Antibody substitutions against KhpA

The target is the RNA-binding protein KhpA from Bifidobacteriaceae, or possibly one domain of it, with residues written unprefixed: MLAQAVEHLIKNIVDFPDDVSVKSHENARGELIRVRVNPEDIGRVIGRNGRTANAVRTVIQAISDHKVRVDIMDVRK

The starting antibody Fv, numbered sequentially along its heavy (H:) and light (L:) chains, is: VH: QVELVQSGAEVKKPGESLKISCKGSGYTFSDYIIGWVRQAPGKGLEWMGEINALDGYLEYSPSFQGQVTISADKSISTAYLQWSSLKASDTAMYYCARKDHSIPSPAYWGQGTLVTVSS VL: DIALTQPASVSGSPGQSITISCTGTSSDDIDDEDVSWYQQHPGKAPKLMIYEVSKRPSGVSNRFSGSKSGNTASLTISGLQAEDEADYYCSSLDLKLFAYVFGGGTKLTVL

Here is the predicted structure of the unmutated complex.
Amino acid sequence: MLAQAVEHLIKNIVDFPDDVSVKSHENARGELIRVRVNPEDIGRVIGRNGRTANAVRTVIQAISDHKVRVDIMDVRK
Amino acid sequence: QVELVQSGAEVKKPGESLKISCKGSGYTFSDYIIGWVRQAPGKGLEWMGEINALDGYLEYSPSFQGQVTISADKSISTAYLQWSSLKASDTAMYYCARKDHSIPSPAYWGQGTLVTVSS
Amino acid sequence: DIALTQPASVSGSPGQSITISCTGTSSDDIDDEDVSWYQQHPGKAPKLMIYEVSKRPSGVSNRFSGSKSGNTASLTISGLQAEDEADYYCSSLDLKLFAYVFGGGTKLTVL
């Protein structure tokens, strides 16, 4: 499952892996994967100028057989 | 301070081509996503699509796929919205908006470009 | 048509609280966890007021708050002021089209 691959990858990037939550929605156009992380990890997941987030998207798309969009959700209260 | 400055108003005839621009400043342009939103006169907002300025990744709303071309030139920090053949129904205000990686909805908007297409 | 339904208009007096609703046609059609609210004054670009149902961007007054119940999201403006008079749009992801959608807009009048 692509969502499990995303979850595994993100958990290995962050300081608080137990706070990682990944949800997937599939439709005829592809798959939407939504990632939530501990607020203190959001900068690590995004990376300088978004470079880490974009690298994650590139890897996930490269191993996917369908269109996939990865959204990183802010979990601030 | 983040700013998105759009090209000026356009008056065109049906069948003509048009390319409007959105120049970003106050941030590293190539590291963000630029989206385009249409607002027909007296109507609501419509999301047209978006481009990741770093790698050119594109996403179009199904309603606009094949109707417009979205592009970017990161060397001059500019995104574009382009029509090959305008229709009267393309008359609208067009906004560019910058999408933050941590906020799925755009927080920074350009001032808008009014496009009028009439015979 | 529009998958997000808003009232056409709402009014209130200075100092009061008002609420604007945004209702999806079905939870299968609308992402009820990713609802945003925009304020638009005449002749100006929209301004993001609320994202992810209830989160407030930096620089937005705490008089603006968002919530949801079922497939209805709500924007609440407390301590209503004259400058709050504007059009308000909700937005979310249409889960069938995989595309963002805006509500039809609500005109807020401050009396």
């Amino acid at each position: 499952m692509l969502a499990q691959a995303v979850e595994h990858l993100i958990k290995n990037i962050v300081d608080f892996p137990d706070d990682v939550s990944v949800k997937s929605h599939e439709n005829a156009r592809g798959e939407l994967i939504r990632v939530r992380v501990n607020p203190e990890d959001i900068g690590r997941v995004i990376g300088r100028n978004g470079r880490t987030a974009n690298a994650v998207r590139t890897v996930i798309q490269a191993i996917s057989d369908h269109k996939v969009r990865v959204d990183i959700m802010d979990v601030r209260k | 301070q983040v700013e998105l400055v759009q090209s000026g108003a356009e008056v065109k005839k049906p069948g003509e081509s048009l390319k409007i621009s959105c120049k970003g400043s106050g941030y590293t342009f190539s590291d963000y996503i630029i989206g385009w939103v249409r607002q027909a006169p007296g109507k609501g907002l419509e999301w047209m699509g978006e481009i990741n300025a770093l790698d050119g990744y594109l996403e179009y709303s199904p309603s606009f796929q094949g109707q417009v071309t979205i592009s970017a030139d990161k060397s001059i920090s500019t995104a574009y919205l382009q029509w090959s053949s305008l229709k009267a129904s393309d008359t609208a205000m067009y906004y560019c908006a910058r999408k933050d990686h941590s906020i799925p909805s755009p927080a920074y908007w350009g001032q808008g470009t009014l496009v009028t297409v009439s015979s | 048509d529009i998958a997000l339904t808003q009232p056409a208009s709402v009014s209130g007096s200075p100092g009061q609280s008002i609420t604007i609703s945004c209702t999806g046609t079905s939870s299968d059609d609308i992402d009820d966890e990713d609802v945003s609210w925009y304020q638009q004054h005449p002749g100006k670009a929209p301004k993001l007021m609320i994202y992810e149902v209830s989160k407030r961007p930096s620089g937005v007054s705490n008089r603006f708050s968002g919530s949801k119940s079922g497939n209805t999201a709500s924007l609440t403006i407390s301590g209503l002021q004259a400058e709050d008079e504007a059009d308000y749009y909700c937005s979310s992801l249409d889960l069938k089209l995989f595309a963002y959608v805006f509500g039809g807009g609500t005109k807020l009048t401050v009396l």

All structures and binding outcomes here are computed predictions, not laboratory measurements.

The starting antibody has no reliable pose, so what H:L54 in CDR-H2 touches is unknown. Should we expect H:L54I to boost binding?

Prediction: Yes, a boost is likely, and this design becomes the running best. H:I54 rests against target loop residue N49. Its branching may fit better there, but without a starting pose the reason is uncertain.

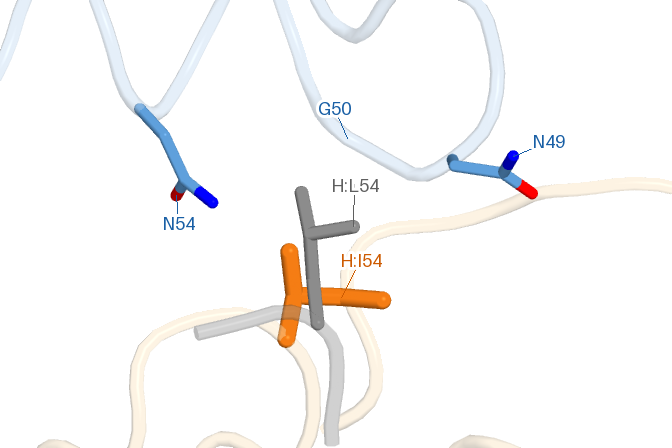
H:L54I near N49, G50 and N54, with the old binder overlaid on the new pose (old side chain gray, new orange, target blue). Only one of the repeated predictions is pictured each time, with dashes for its possible hydrogen bonds; the text follows the consensus of the predictions, so the two can differ.

In CDR-H2, H:D55 forms a salt bridge with R57 and H:Y57 lies against R69. In CDR-L3, L:L95 touches H25 and makes a backbone hydrogen bond to N27. Does H:D55E/H:Y57T/L:L95F leave binding unchanged?

Prediction: No, computed binding goes down, and the running best stands. H:E55 keeps the bridge and L:F95 adds L32, but H:T57 finds no steady partner. H:H101 loses contacts with I46 and I72, and L:D31 its bridge to R34. These losses may explain the decline, though no single substitution can be blamed.

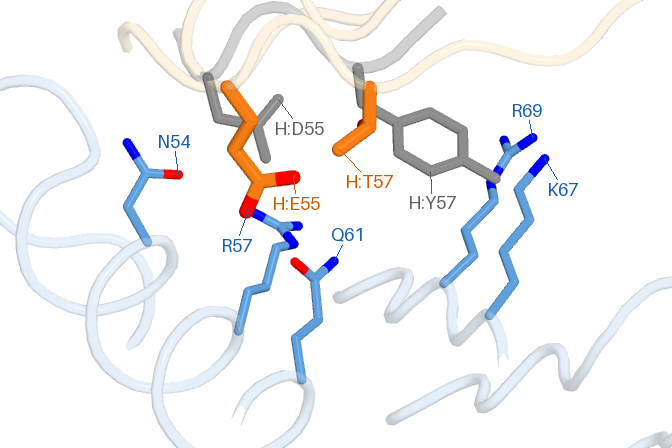
H:D55E/H:Y57T with target N54, R57, Q61, K67 and R69.

H:F29 in CDR-H1 touches G43, while L:L95 meets H25 and N27. Should the H:F29Y/L:L95S design bind worse than the running best?

Prediction: No, it should bind about the same, and it is not kept. H:Y29 adds I42 and I46. L:S95 keeps the backbone bond but leaves H25, and the H:H101 bond to I72 and the L:D31 bridge to R34 disappear. Gains and losses plausibly cancel.

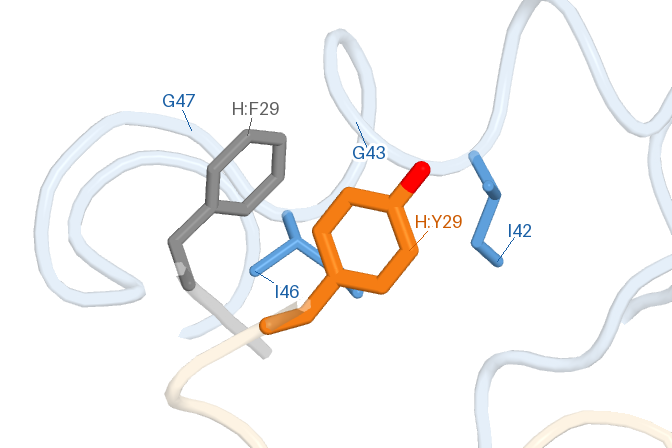
H:F29Y with target I42, G43, I46 and G47.

H:H101 in CDR-H3 sits against I42 and I46 and hydrogen-bonds to the backbones of I72 and D74. H:D55 pairs with R57, and L:L93 in CDR-L3 grazes L32 and R34. Is H:D55E/H:H101Y/L:L93F predicted to be the better binder here?

Prediction: Yes, predicted better, and all three substitutions carry forward. In a shifted pose, H:Y101 nestles among I42, I46 and I72, keeping the D74 bond. H:E55 holds R57 and adds I46 and a backbone bond to N54, while L:F93 lies against L32 and R69. Larger side chains probably cover more nonpolar surface, outweighing lost CDR-L3 bonds to N27, but the credit cannot be divided.

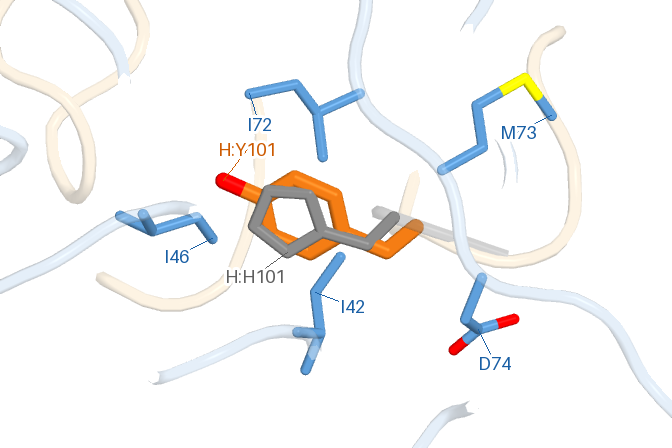
H:H101Y with target I42, I46, I72, M73 and D74.

H:Y101 now touches those isoleucines and bonds to D74 through its backbone. What happens to binding with H:Y101N?

Prediction: It likely goes down, so tyrosine stays. H:N101 preserves the backbone bond but loses the isoleucine contacts. A small polar amide seems a poor replacement for a ring on this hydrophobic patch.

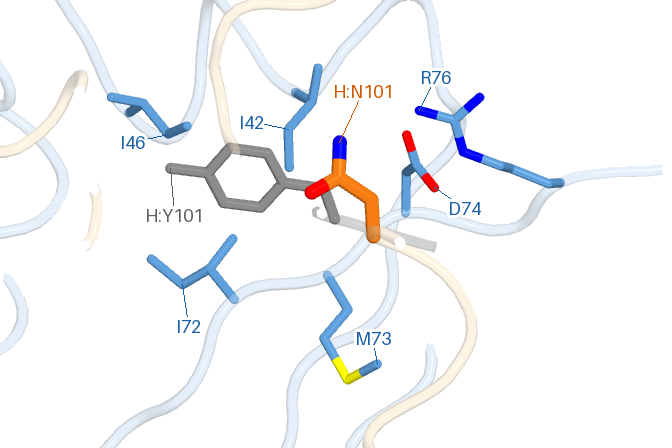
H:Y101N with target I42, I46, I72, M73, D74 and R76.

L:L95 lies against H25, E26 and E31, and its neighbor L:K96 against R29. Is L:L95F/L:K96S a stronger binder than the running best?

Prediction: No, it is modelled as weaker and is dropped. L:F95 keeps H25 but trades the glutamates for N27 and L32, L:S96 still meets R29, and L:F93 loses R69. The bulkier ring may unsettle CDR-L3, though this pair cannot separate the two effects.

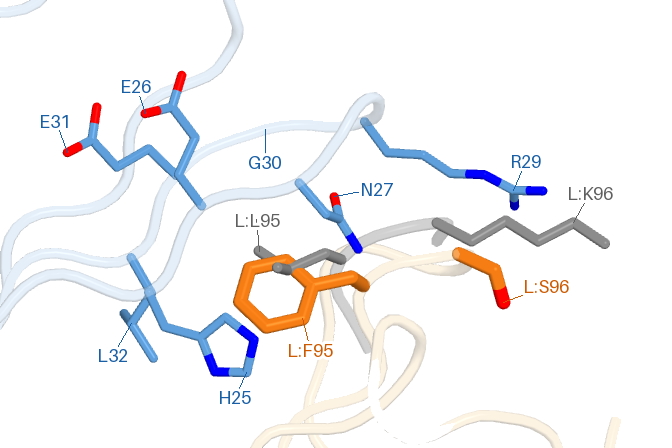
L:L95F/L:K96S with target H25, E26, N27, R29, E31 and L32.

H:E55 touches I46, makes a backbone bond to N54 and pairs with R57 on a target helix. Should we expect H:E55F to boost binding?

Prediction: No, expect a decline, so glutamate remains. H:F55 rests on G50, N54 and R57 but cannot form a salt bridge. Charge pairing appears to be worth more here than a ring, even with a new bridge from H:E59 to K67.

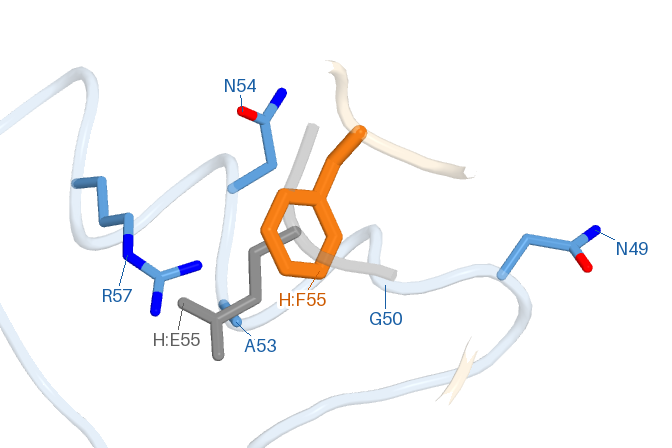
H:E55F near N49, G50, A53, N54 and R57, with the old binder overlaid on the new pose.

L:D31 in CDR-L1 touches H25 and forms a salt bridge with R34. Does L:D31W leave binding unchanged?

Prediction: No, computed binding goes up, giving a new running best. L:W31 spreads over K23, S24, H25, L32 and R34, and H:P104 also comes against R34. The broad indole ring probably buries enough of these target strands to more than repay the lost bridge.

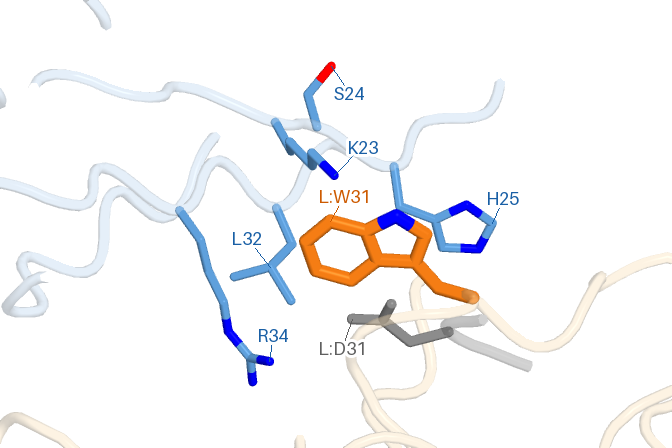
L:D31W with target K23, S24, H25, L32 and R34.

H:S102 in CDR-H3 only brushes M73, D74 and R76, whereas L:D34 in CDR-L1 holds R34 in a salt bridge. Would H:S102I/L:D34W bind worse than the running best?

Prediction: Yes, it is expected to be far worse and is discarded. H:I102 gains no firm contact, and L:W34 meets L32 and R34 without the charge pair. The pose moves, and although L:E33 picks up R34, H:Y101 loses I42 and its D74 bond. Added bulk at either site may be displacing CDR-H3.

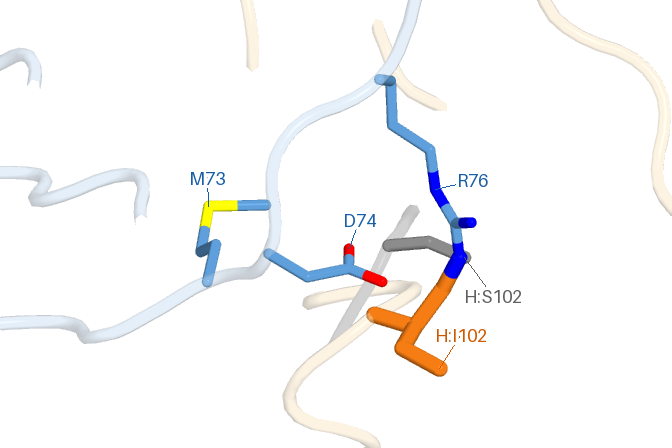
H:S102I with target M73, D74 and R76.

H:Y57 now leans on R57, and L:K96 on R29. Is H:Y57T/L:K96S predicted to be the better binder here?

Prediction: Yes, predicted better, and both join the running best. H:T57 only skims N54 and R57, while L:S96 hydrogen-bonds to N27. That bond and the removal of a positive charge beside R29 may help, though neither substitution is tested alone. Both appear earlier in losing designs, so a combination's outcome need not apply to its parts.

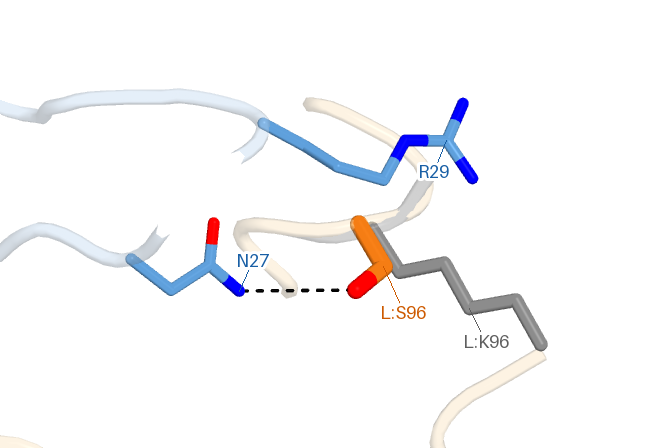
L:K96S with target N27 and R29.

H:E55 still engages I46, N54 and R57. What happens to binding with H:E55Y?

Prediction: It likely goes down, and the running best holds. H:Y55 hydrogen-bonds to the backbones of N49 and R51, but the R57 bridge is gone, H:Y101 leaves I72, and L:K55 sits near the like-charged R36. As with phenylalanine, a neutral ring seems unable to replace the acid.

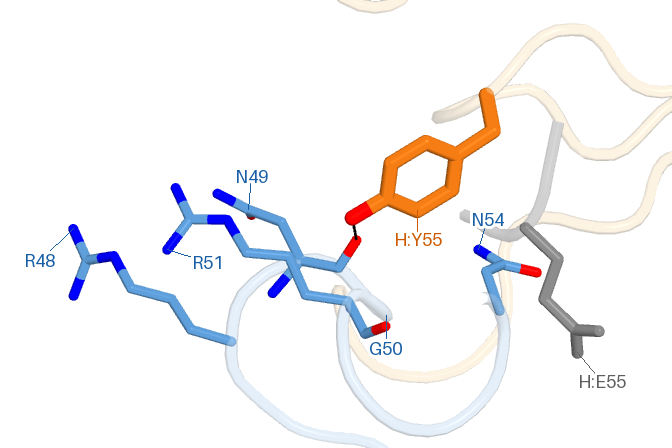
H:E55Y near R48, N49, G50, R51 and N54, with the old binder overlaid on the new pose.

H:I54 lightly touches I46, N49 and G50, H:P104 in CDR-H3 rests on R34 and M73, and L:D28 in CDR-L1 makes a backbone bond to H25. Is H:I54V/H:P104K/L:D28E a stronger binder than the running best?

Prediction: No, it is predicted weaker and is set aside. H:V54 has similar contacts, and H:K104 bonds to the I72 backbone but leaves R34. L:E28 loses the H25 bond, and L:S96 its N27 bond. Those losses, or a flexible cation replacing proline near R34, could be responsible.

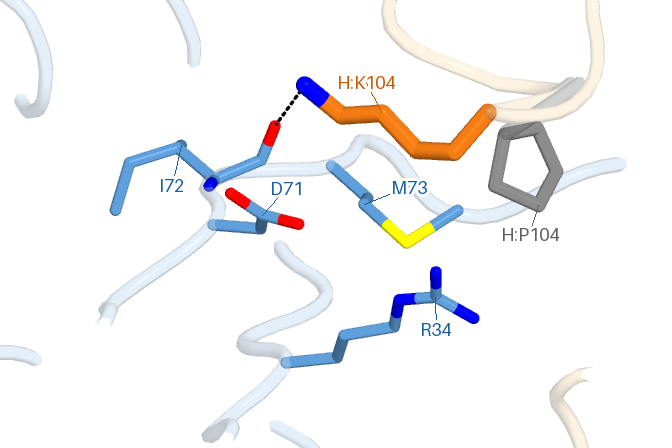
H:P104K with target R34, D71, I72 and M73.

In CDR-L3, L:L95 contacts H25, E26, N27 and E31, while L:L97 has no lasting partner. Should we expect L:L95F/L:L97I to boost binding?

Prediction: No, expect a steep decline, so neither is kept. L:F95 gives up E26 and E31 for L32, and L:I97 grazes R29. The pose changes, separating H:E55 from I46, H:Y101 from I72 and L:W31 from K23. A local misfit may be spreading across the interface.

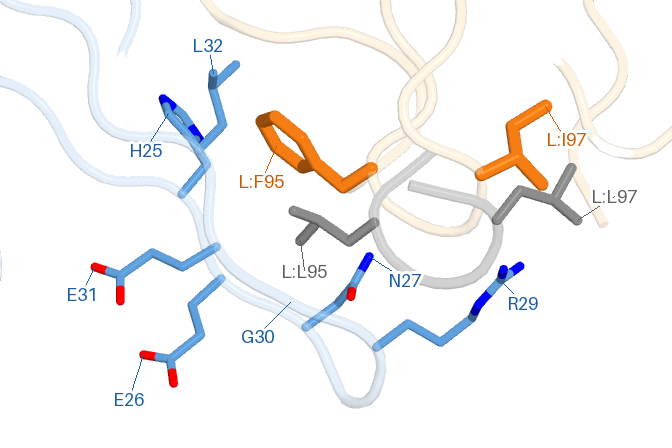
L:L95F/L:L97I with target H25, E26, N27, R29, E31 and L32.

L:E52 in CDR-L2 forms a salt bridge with R36 on a target strand. Does L:E52S leave binding unchanged?

Prediction: No, modelled binding goes down, and glutamate is retained. L:S52 merely brushes M73, and in a shifted pose H:E55 loses I46, N54 and R57, with H:D31 taking over the arginine. The R36 bridge probably helps orient the whole antibody.

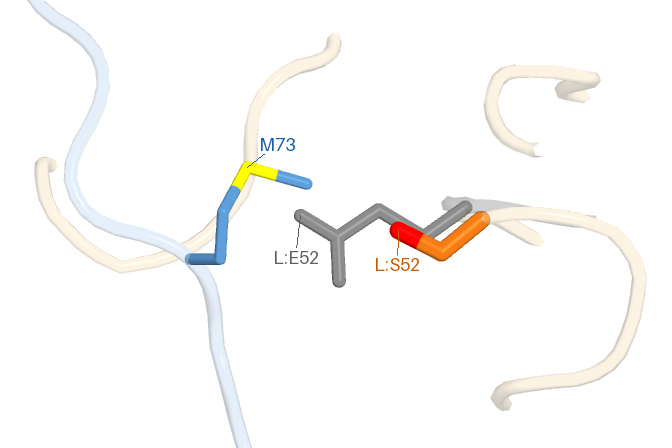
L:E52S near M73, with the old binder overlaid on the new pose.

L:L95 still lies against H25, E26, N27 and E31. Should L:L95F alone bind worse than the running best?

Prediction: Yes, it is predicted far worse, and leucine stays. L:F95 again swaps E26 and E31 for L32, while L:W31 loses R34 and L:S96 its N27 bond. The ring seems to disturb its neighbors, and may have burdened the earlier combinations containing it.

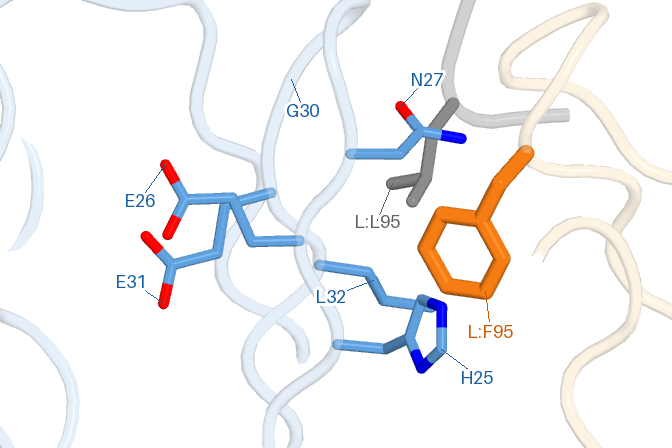
L:L95F with target H25, E26, N27, G30, E31 and L32.

The best design overall carries H:L54I/H:D55E/H:Y57T/H:H101Y/L:D31W/L:L93F/L:K96S. It is predicted to bind far better than the start, with a confidently modelled interface. Its sequence is: VH: QVELVQSGAEVKKPGESLKISCKGSGYTFSDYIIGWVRQAPGKGLEWMGEINAIEGTLEYSPSFQGQVTISADKSISTAYLQWSSLKASDTAMYYCARKDYSIPSPAYWGQGTLVTVSS VL: DIALTQPASVSGSPGQSITISCTGTSSDDIWDEDVSWYQQHPGKAPKLMIYEVSKRPSGVSNRFSGSKSGNTASLTISGLQAEDEADYYCSSFDLSLFAYVFGGGTKLTVL

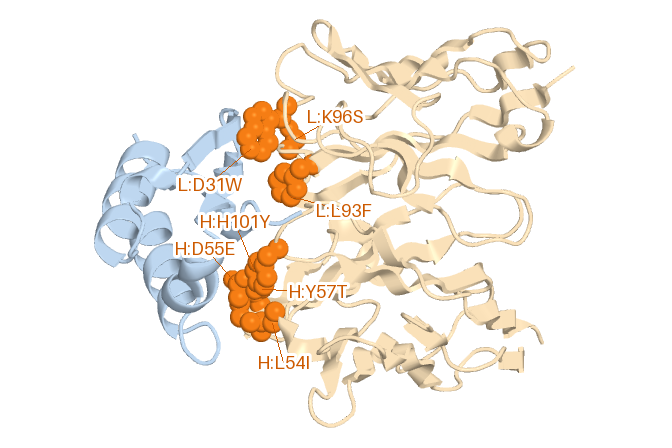
The final complex, with the target pale blue, the binder pale orange and side chains that differ from the start as orange spheres.

Against KhpA, the predictions favor aromatic side chains on two surfaces: H:Y101 on the hydrophobic patch of I42, I46, I72 and M73, and L:W31 across the strands bearing H25 and L32. L:F93 and L:F98 add packing around R69, though neither is tested alone. Acids suit the target's arginines, with H:E55 facing R57 and L:E52 facing R36, and, on less direct evidence, L:D34 facing R34 and H:E50 facing R69. Beside N27, the predictions favor the modest sizes of L:L95 and L:S96. They argue against phenylalanine in place of L:L95, a small polar residue in place of H:Y101, and giving up the charge of H:E55 or L:E52.